The target is a glyoxalase from Alphaproteobacteria.

Target sequence: MAETFLYLTLGINDVTRAARFYDAALAPLGLVRRATKDTEIGYAHPSDRRARLWITLPHDGNPATVGNGSMPALIAPSKDAVQAFHRTALLAGGTDEGAPGLRPYGPGFYAAFVRDPDGNKVSAVHEGTTDSGD

Starting antibody Fv, numbered sequentially along each chain: VH: QVQLQQSGGGSVKPGGSLKLSCSASGFDITKYGMSWVRQTPEKRLEWVASMVNEANIYYPDTVKGRFTISRDTVKNIVYLQMSSLRSEDTAMYYCVRKETNGLYWGQGTTVTVSS VL: DVLLTQTPLSLPVSLGEQASISCRSSQSLATPHGPSSVEWYLQKPGQSPKLLIYKTSNRASGVPDRFSGSGSGTDFTLKISRVEAEDLGIYYCFQNYHGRFTFGGGTKLEIK

Predicted complex (target, then binder):
């Protein structure tokens, strides 16, 4: 299957604060730091050959802003991972934007929504498949 | 319209202090990176301070520990506090706003450090 | 610590001649996010510097098309195809790294 995204970048305003948030929130989703720099940090699944989610200070030297209506949705391996994402994000300085639960976006669409400390909205989603062995 | 009105320059002896002001109108200073750039008598342009936000404040080694950039977000003013001034700090000091493309320059204020 | 080295420091030209100014960076300014954010400024006597070129090769609004910028990596050039009297002044190259600025040493363009 061809992948649509090579990577996605989110603007942040404090690398240390954002790293604390994303280290905690992304771990339940199986993501780890792939790259760490003074101005940006890249996350990926261990099997990825490149960072897939970057958090970065804006290159132009202006404060980061949030695109209204923008929200990356990250793949969660289970409903438990969605719950852990939500809990760890809130403990690490995030804001609640929607507790773990089913959503009307397809069968078994189980999601949680948070904002990071810079206001970026991020979701973790587990799409339930009927895992009946049919 | 966008304006950067600078004040606070003057003459001071070595070891002295000055505080420069940059009063902004027509925009909110918290939405932009704000910086100070100086021009020496030899016409070199030297960056001396930037404030992107409270977590991202930068200085070159030449002024680190002596100069402090700060702001008053209610009055919409950017400051440069200069201490332990040296003769090589003599320059025209510009307040600048980081544009999407390029820099927007204030009118400049002269600082002279001499015996 | 990015350093920008401009050459030449003084550039005497006749009206109508081409002028070329070099700016070399101590480290690559290449970026996966588009053209390098190298800018060129002209400062005329008694004025603040004015933007001529941004992102290596884009002319700022109102800048005549006789000005062109080029380059990549560490090597950048400003060209003026036919110098006019209004082009006199000091030219600076500039780079910005997340709010940390570097200027080149300047090139004084003089009519000879």
């Amino acid at each position: 299957m061809a992948e649509t995204f090579l990577y996605l970048t989110l603007g942040i305003n404090d690398v240390t604060r954002a790293a604390r948030f994303y280290d905690a929130a992304l771990a339940p989703l199986g993501l780890v730091r792939r790259a760490t720099k003074d101005t940006e940090i890249g996350y990926a699944h261990p099997s990825d050959r490149r960072a897939r989610l970057w958090i970065t200070l804006p290159h132009d030297g202006n404060p980061a802003t949030v695109g209204n209506g923008s929200m990356p949705a990250l793949i969660a391996p289970s409903k438990d991972a969605v719950q852990a994402f939500h809990r760890t994000a809130l403990l690490a300085g995030g804001t609640d934007e929607g507790a773990p639960g089913l959503r009307p976006y397809g069968p078994g669409f189980y999601a949680a929504f948070v904002r990071d400390p810079d206001g970026n909205k991020v979701s973790a989603v587990h799409e339930g498949t009927t895992d009946s062995g049919d | 319209q966008v304006q950067l009105q600078q004040s606070g320059g003057g003459s001071v002896k070595p070891g002295g202090s000055l505080k420069l002001s940059c009063s902004a109108s027509g925009f909110d200073i918290t939405k932009y990176g704000m910086s100070w750039v100086r021009q020496t008598p030899e016409k070199r342009l030297e960056w001396v301070a930037s404030m992107v936000n409270e977590a991202n404040i930068y200085y070159p080694d030449t002024v680190k520990g002596r100069f402090t950039i700060s702001r008053d977000t209610v009055k919409n003013i950017v400051y440069l506090q200069m201490s332990s001034l040296r003769s090589e700090d003599t320059a025209m000091y510009y307040c600048v706003r980081k544009e999407t493309n390029g820099l927007y320059w204030g009118q400049g204020t002269t600082v002279t450090v001499s015996s | 610590d990015v350093l920008l080295t401009q050459t030449p420091l003084s550039l005497p030209v006749s009206l109508g001649e081409q002028a070329s100014i070099s700016c070399r960076s101590s480290q690559s300014l290449a970026t996966p996010h588009g053209p390098s954010s190298v800018e060129w400024y002209l400062q005329k006597p008694g004025q603040s510097p004015k933007l001529l070129i941004y992102k290596t090769s884009n002319r700022a609004s109102g800048v005549p098309d006789r000005f062109s910028g080029s380059g990549s990596g560490t090597d950048f050039t400003l060209k003026i195809s036919r110098v006019e009297a209004e082009d006199l002044g000091i030219y600076y190259c500039f780079q910005n790294y997340h709010g940390r600025f570097t200027f080149g040493g300047g090139t004084k363009l003089e009519i000879k």

Every structure here is a prediction, and all statements about binding come from those models, not from measurement.

## Variant 1

Light-chain S37N and H98D give a far poorer predicted binder than the starting design, which is the first reference. Ser37 in CDR-L1 only grazes target His59. His98 in CDR-L3 rests against target Thr39 and His59 and hydrogen-bonds to the backbone of Leu57, Pro58 and His59. The variant has no reliable placement, perhaps because aspartate brings negative charge near target Asp60.

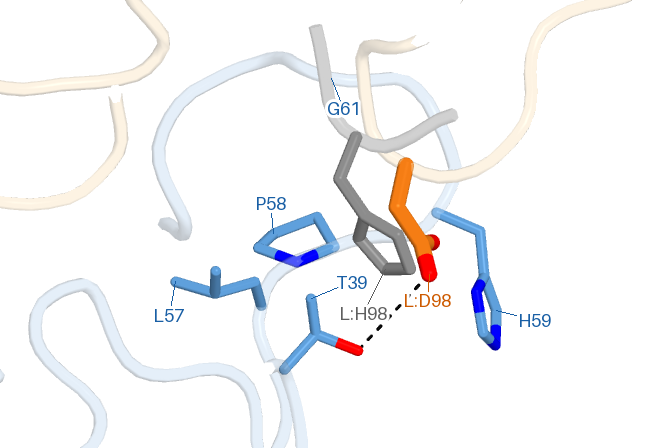
Light-chain H98D near target Thr39, Leu57, Pro58 and His59, with the old side chain gray, the new one orange and target residues blue. Here and below, any dashes link polar atoms that lie close in one sampled model; only those that persist from model to model count as bonds in the text.

## Variant 2

With heavy-chain A55N and light-chain Y97F, predicted affinity is much lower. In the reference, Ala55 in CDR-H2 sits against target Asp14, and Tyr97 in CDR-L3 against target Thr39. Asparagine needs more room and phenylalanine lacks the hydroxyl, but the variant's pose is too uncertain to show which matters.

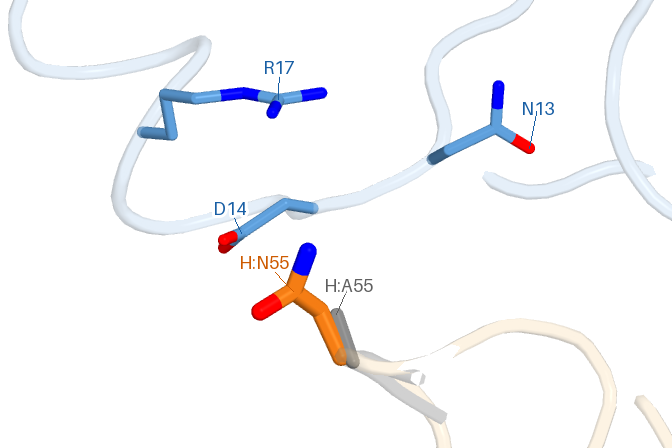
Heavy-chain A55N beside target Asn13, Asp14 and Arg17.

## Variant 3

Heavy-chain N53L and K98S rank far worse. Asn53 in CDR-H2 hydrogen-bonds to target Asn13, while Lys98 in CDR-H3 lies along target Asp60 and Asn62. Leucine's side chain cannot hydrogen-bond and serine lacks lysine's reach, so either could explain why no clear pose emerges.

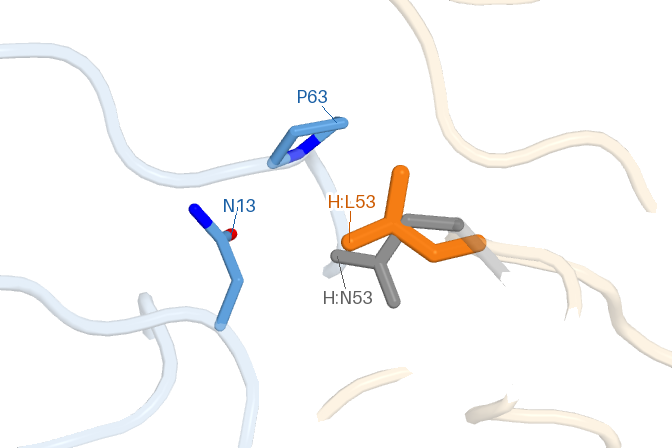
Heavy-chain N53L near target Asn13 and Pro63.

## Variant 4

Light-chain N96V and G99L are predicted to weaken binding sharply. Both are in CDR-L3, where Asn96 hydrogen-bonds to the backbone of target Asp60 and Gly99 skims target Gly61. Valine cannot supply that bond, and leucine may crowd the target loop. The modelled complex is unreliable.

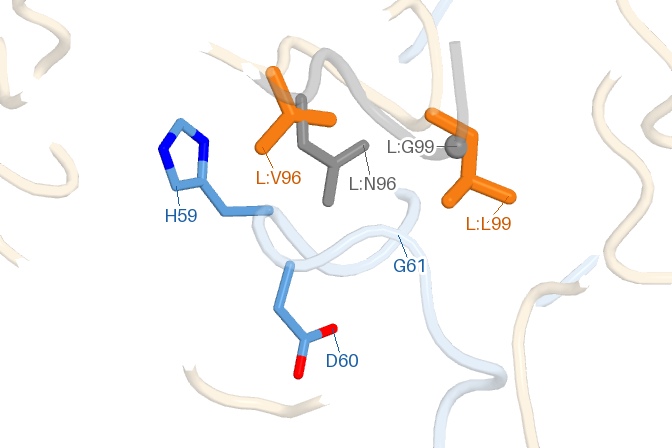
Light-chain N96V and G99L by target His59, Asp60 and Gly61.

## Variant 5

Heavy-chain G33F and E99R make a much poorer predicted binder. Gly33 in CDR-H1 uses its backbone to hydrogen-bond with target Asn62, which Glu99 in CDR-H3 just reaches. No dependable pose remains. A ring may obstruct that close approach, though the charge reversal could also contribute.

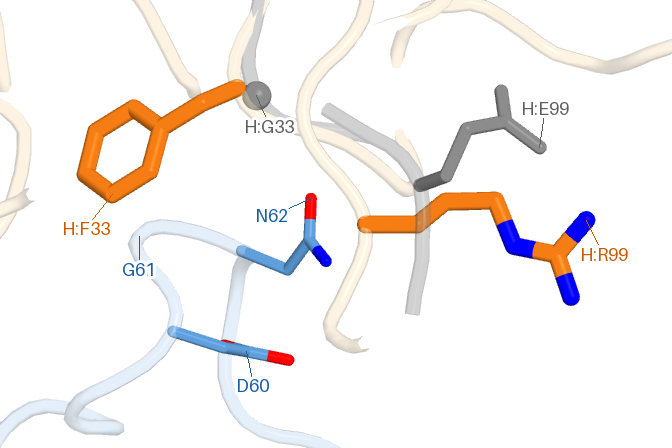
Heavy-chain G33F and E99R overlaid on the reference pose, near target Asp60, Gly61 and Asn62.

## Variant 6

Predicted affinity is far lower with heavy-chain V52T and light-chain P32L. Val52 in CDR-H2 nestles against target Gly61, Asn62 and Pro63, and Pro32 in CDR-L1 brushes target Tyr7. Threonine keeps valine's shape but swaps a methyl for a hydroxyl, which may suit this snug contact poorly. The variant cannot be placed with confidence.

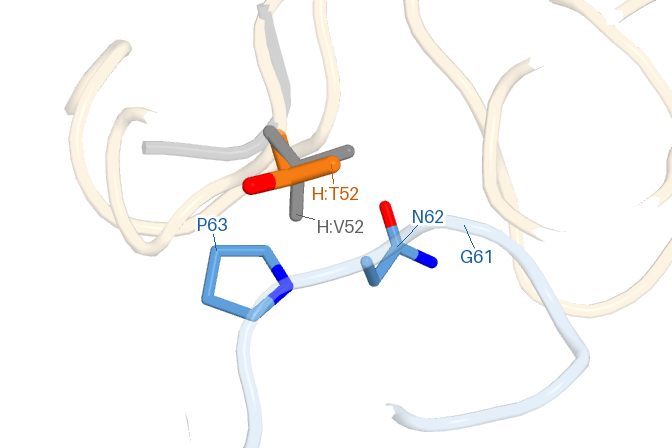
Heavy-chain V52T overlaid on the reference pose, beside target Gly61, Asn62 and Pro63.

## Variant 7

Heavy-chain V52T together with A55F ranks much worse. Threonine again replaces the valine on the target's Gly61–Pro63 stretch, and a large ring replaces the methyl touching target Asp14. Added polarity or crowding could account for the unresolved pose.

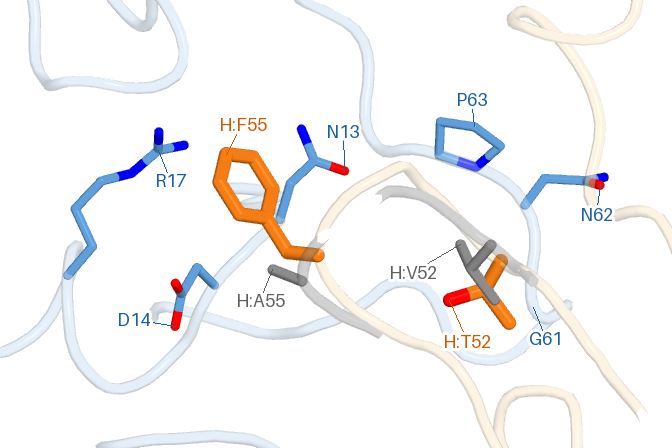
Heavy-chain V52T and A55F near target Asn13, Asp14 and Gly61 to Pro63.

## Variant 8

Light-chain S37T and H98P are predicted to weaken binding greatly, leaving no trustworthy pose. Ser37 is peripheral, but His98 shares a backbone-to-backbone hydrogen bond with target His59. Proline has no amide hydrogen and restricts the loop's shape, so it plausibly disrupts this pairing.

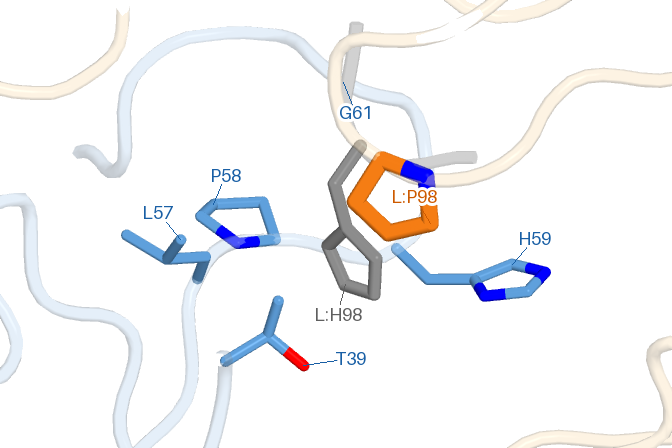
Light-chain H98P beside target Thr39, Leu57, Pro58 and His59.

## Variant 9

The variant carrying heavy-chain N53S and light-chain N96Y is a far poorer predicted binder. It replaces two hydrogen-bonding asparagines, which meet target Asn13 and the Asp60 backbone respectively. Serine may be too short and tyrosine too bulky to stand in, although the uncertain pose confirms neither.

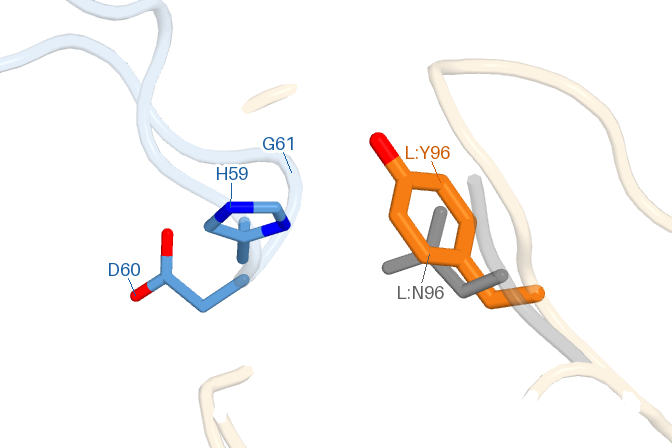
Light-chain N96Y near target His59, Asp60 and Gly61.

## Variant 10

With heavy-chain E99H and light-chain Y97T, the design ranks far worse. Glu99 has only a marginal contact with target Asn62, whereas Tyr97 leans on target Thr39. Threonine offers much less surface than the ring, which may be why the complex no longer models convincingly.

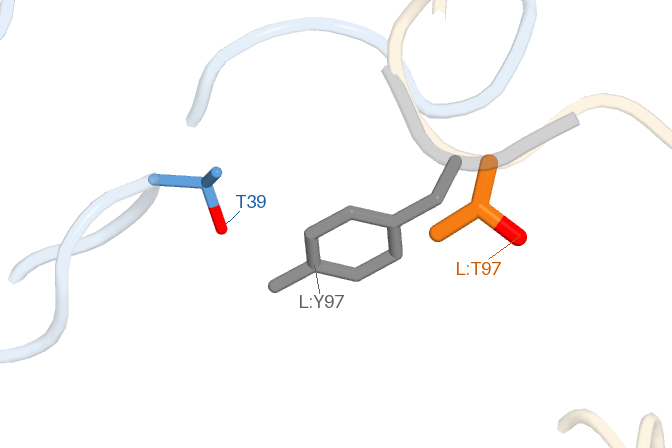
Light-chain Y97T next to target Thr39.

## Variant 11

Heavy-chain V52L and light-chain S37L leave predicted affinity much lower. Leucine keeps position 52 nonpolar but is longer than the valine fitted against target Gly61 to Pro63. It also adds bulk at position 37, near target His59. Either site may be overfilled, and the variant finds no clear placement.

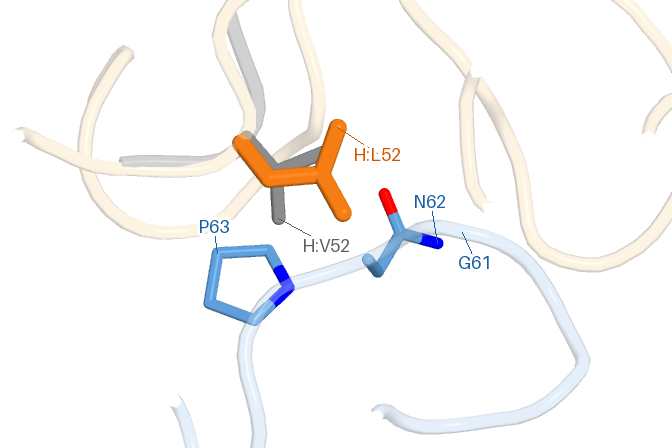
Heavy-chain V52L by target Gly61, Asn62 and Pro63.

## Variant 12

Heavy-chain Y32I and light-chain S37R yield a much poorer predicted binder. Tyr32 in CDR-H1 only brushes target Asn62 and Pro63, as Ser37 does target His59. Such faint contacts do not explain why the pose becomes unreliable.

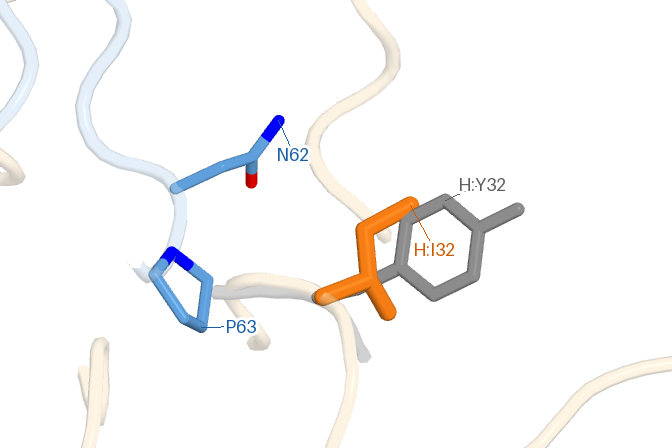
Heavy-chain Y32I near target Asn62 and Pro63.

## Variant 13

Light-chain P32R and H98V are predicted to strengthen binding, and both carry forward into the new reference. Where Pro32 hardly reached target Tyr7, Arg32 lies against Tyr7 and Trp54, hydrogen-bonds to Tyr7 through its own backbone, and forms a salt bridge with Glu40. Arginine's long chain and charged tip suit this aromatic and acidic patch, despite the like charge of nearby target Lys37.

Val98 gives up histidine's hydrogen bonds to the target Leu57 and Pro58 backbone. It touches Thr39 and Leu57 and keeps the backbone pairing with His59, so the imidazole appears dispensable. Light-chain His33 now meets target Thr9, and light-chain Tyr97 gains a hydrogen bond to Thr39 and a contact with His59. Neither edit is tested alone, so the gain belongs to the pair.

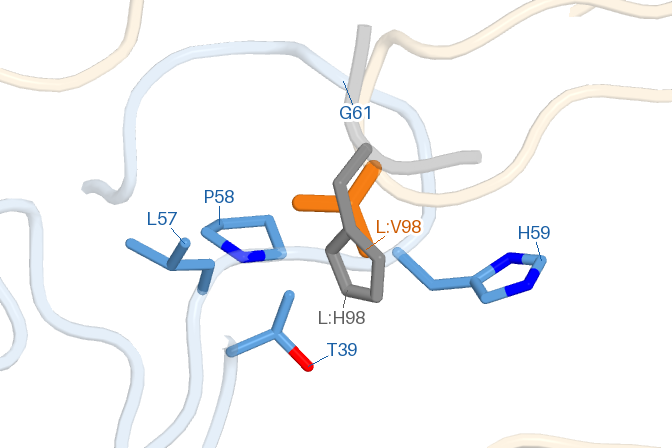
Light-chain H98V beside target Thr39, Leu57, Pro58 and His59.

## Variant 14

Heavy-chain G33Y and light-chain R32Q rank far worse than the new reference, with no credible pose. Glutamine cannot reproduce arginine's salt bridge with target Glu40. Tyrosine, like phenylalanine earlier, puts a ring where Gly33 approaches target Asn62, so either edit could be responsible.

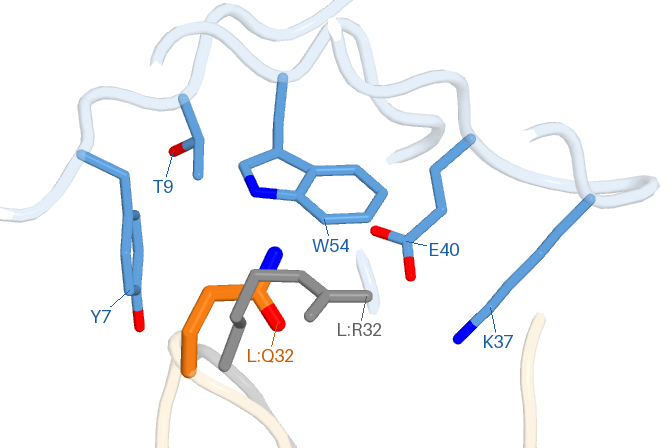
Light-chain R32Q overlaid on the reference pose, near target Tyr7, Lys37, Glu40 and Trp54.

## Variant 15

Heavy-chain Y58H and light-chain G34V give a better predicted binder, and this variant becomes the reference. His58 in CDR-H2 grazes target Leu57 just as tyrosine did. Gly34 in CDR-L1 had no consistent contact, whereas Val34 lays a nonpolar surface against target His59. Light-chain Asn96 also gains a hydrogen bond to the His59 backbone.

On the heavy chain, Val52 loses touch with target Gly61, and Asn53 and Asn56 lose their earlier hydrogen bonds to target Asn13. A closer fit around His59 may outweigh these losses, though the two edits cannot be separated.

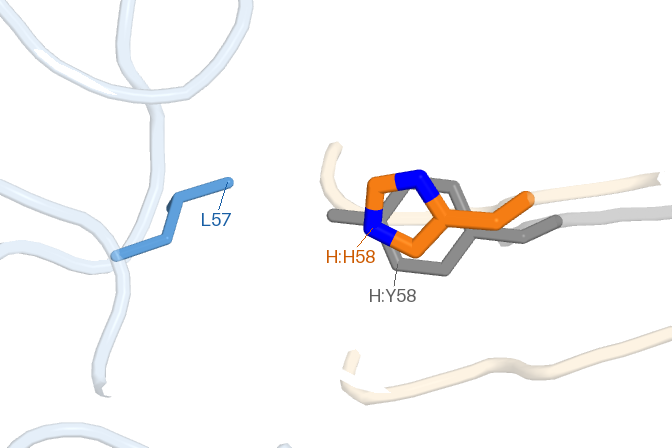
Heavy-chain Y58H next to target Leu57.

## Variant 16

Predicted affinity is much lower with heavy-chain K31L and light-chain N96R. Position 31 in CDR-H1 skims target Pro63 either way. Asn96 hydrogen-bonds to target His59 and Asp60, but Arg96 only just reaches them. Heavy-chain Lys98 trades its Asp60 and Asn62 contacts for Gly61, and heavy-chain Val52 loses Asn62. Arginine may be too long for a site that a compact amide fits, even with an aspartate nearby.

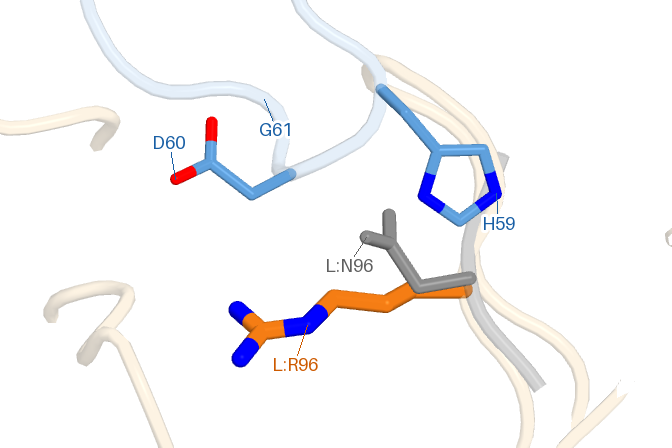
Light-chain N96R by target His59, Asp60 and Gly61.

## Variant 17

Heavy-chain V52T and light-chain G99N are predicted to weaken binding substantially. Val52 rests on target Asn62 and Pro63, and Gly99 passes lightly by target His59 and Gly61. A hydroxyl at the first site or any side chain at the second may be unwelcome. The pose is again uncertain, as in every V52T variant, though each includes another edit.

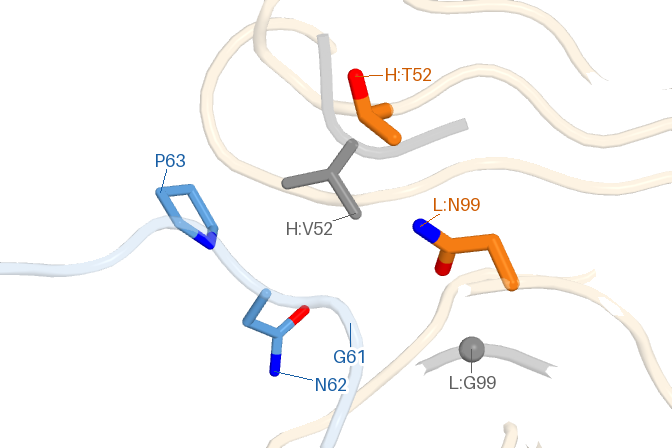
Heavy-chain V52T and light-chain G99N near target Gly61, Asn62 and Pro63.

## The final design

Variant 15 is the overall best. It carries light-chain P32R, G34V and H98V with heavy-chain Y58H, ranks far better than the start, and has a confidently modelled interface.

Final sequence: VH: QVQLQQSGGGSVKPGGSLKLSCSASGFDITKYGMSWVRQTPEKRLEWVASMVNEANIHYPDTVKGRFTISRDTVKNIVYLQMSSLRSEDTAMYYCVRKETNGLYWGQGTTVTVSS VL: DVLLTQTPLSLPVSLGEQASISCRSSQSLATRHVPSSVEWYLQKPGQSPKLLIYKTSNRASGVPDRFSGSGSGTDFTLKISRVEAEDLGIYYCFQNYVGRFTFGGGTKLEIK

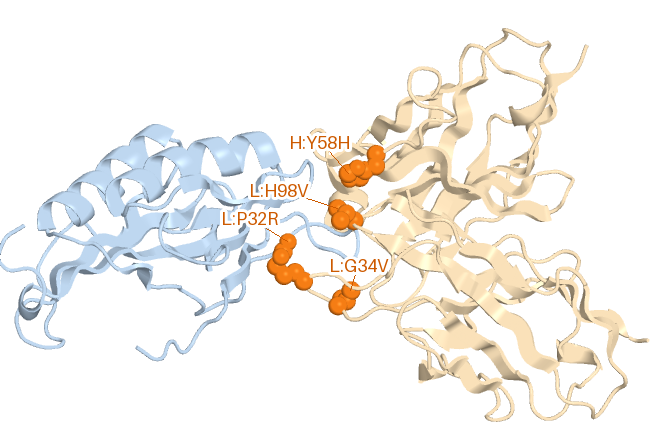
The whole final complex, with the target pale blue, the binder pale orange and side chains that differ from the start as orange spheres.

## What the target wants

The predictions favor a close fit to the target's Leu57–Pro63 loop. On the light chain, that means valines at 34 and 98 against His59, intact backbone pairing at 98, and a compact amide at 96 bonding to His59 and Asp60. Tyr97 hydrogen-bonds to target Thr39. Light-chain Arg32 pairs with target Glu40 beside Tyr7 and Trp54, and light-chain Arg100 forms a salt bridge with target Asp38.

On the heavy chain, the models favor keeping Gly33, Val52 and Lys98 around target Asn62. Ala55 stays small beside target Asp14, and Asn53 bonds to the Asn13 backbone in the final model.

The predictions disfavor rings at heavy-chain 33, threonine or leucine at heavy-chain 52, and larger residues at heavy-chain 55. On the light chain, they argue against replacing Ser37, Asn96, Tyr97 or Gly99, and against aspartate or proline at 98. Because every variant changes two residues, each single-position preference remains an inference.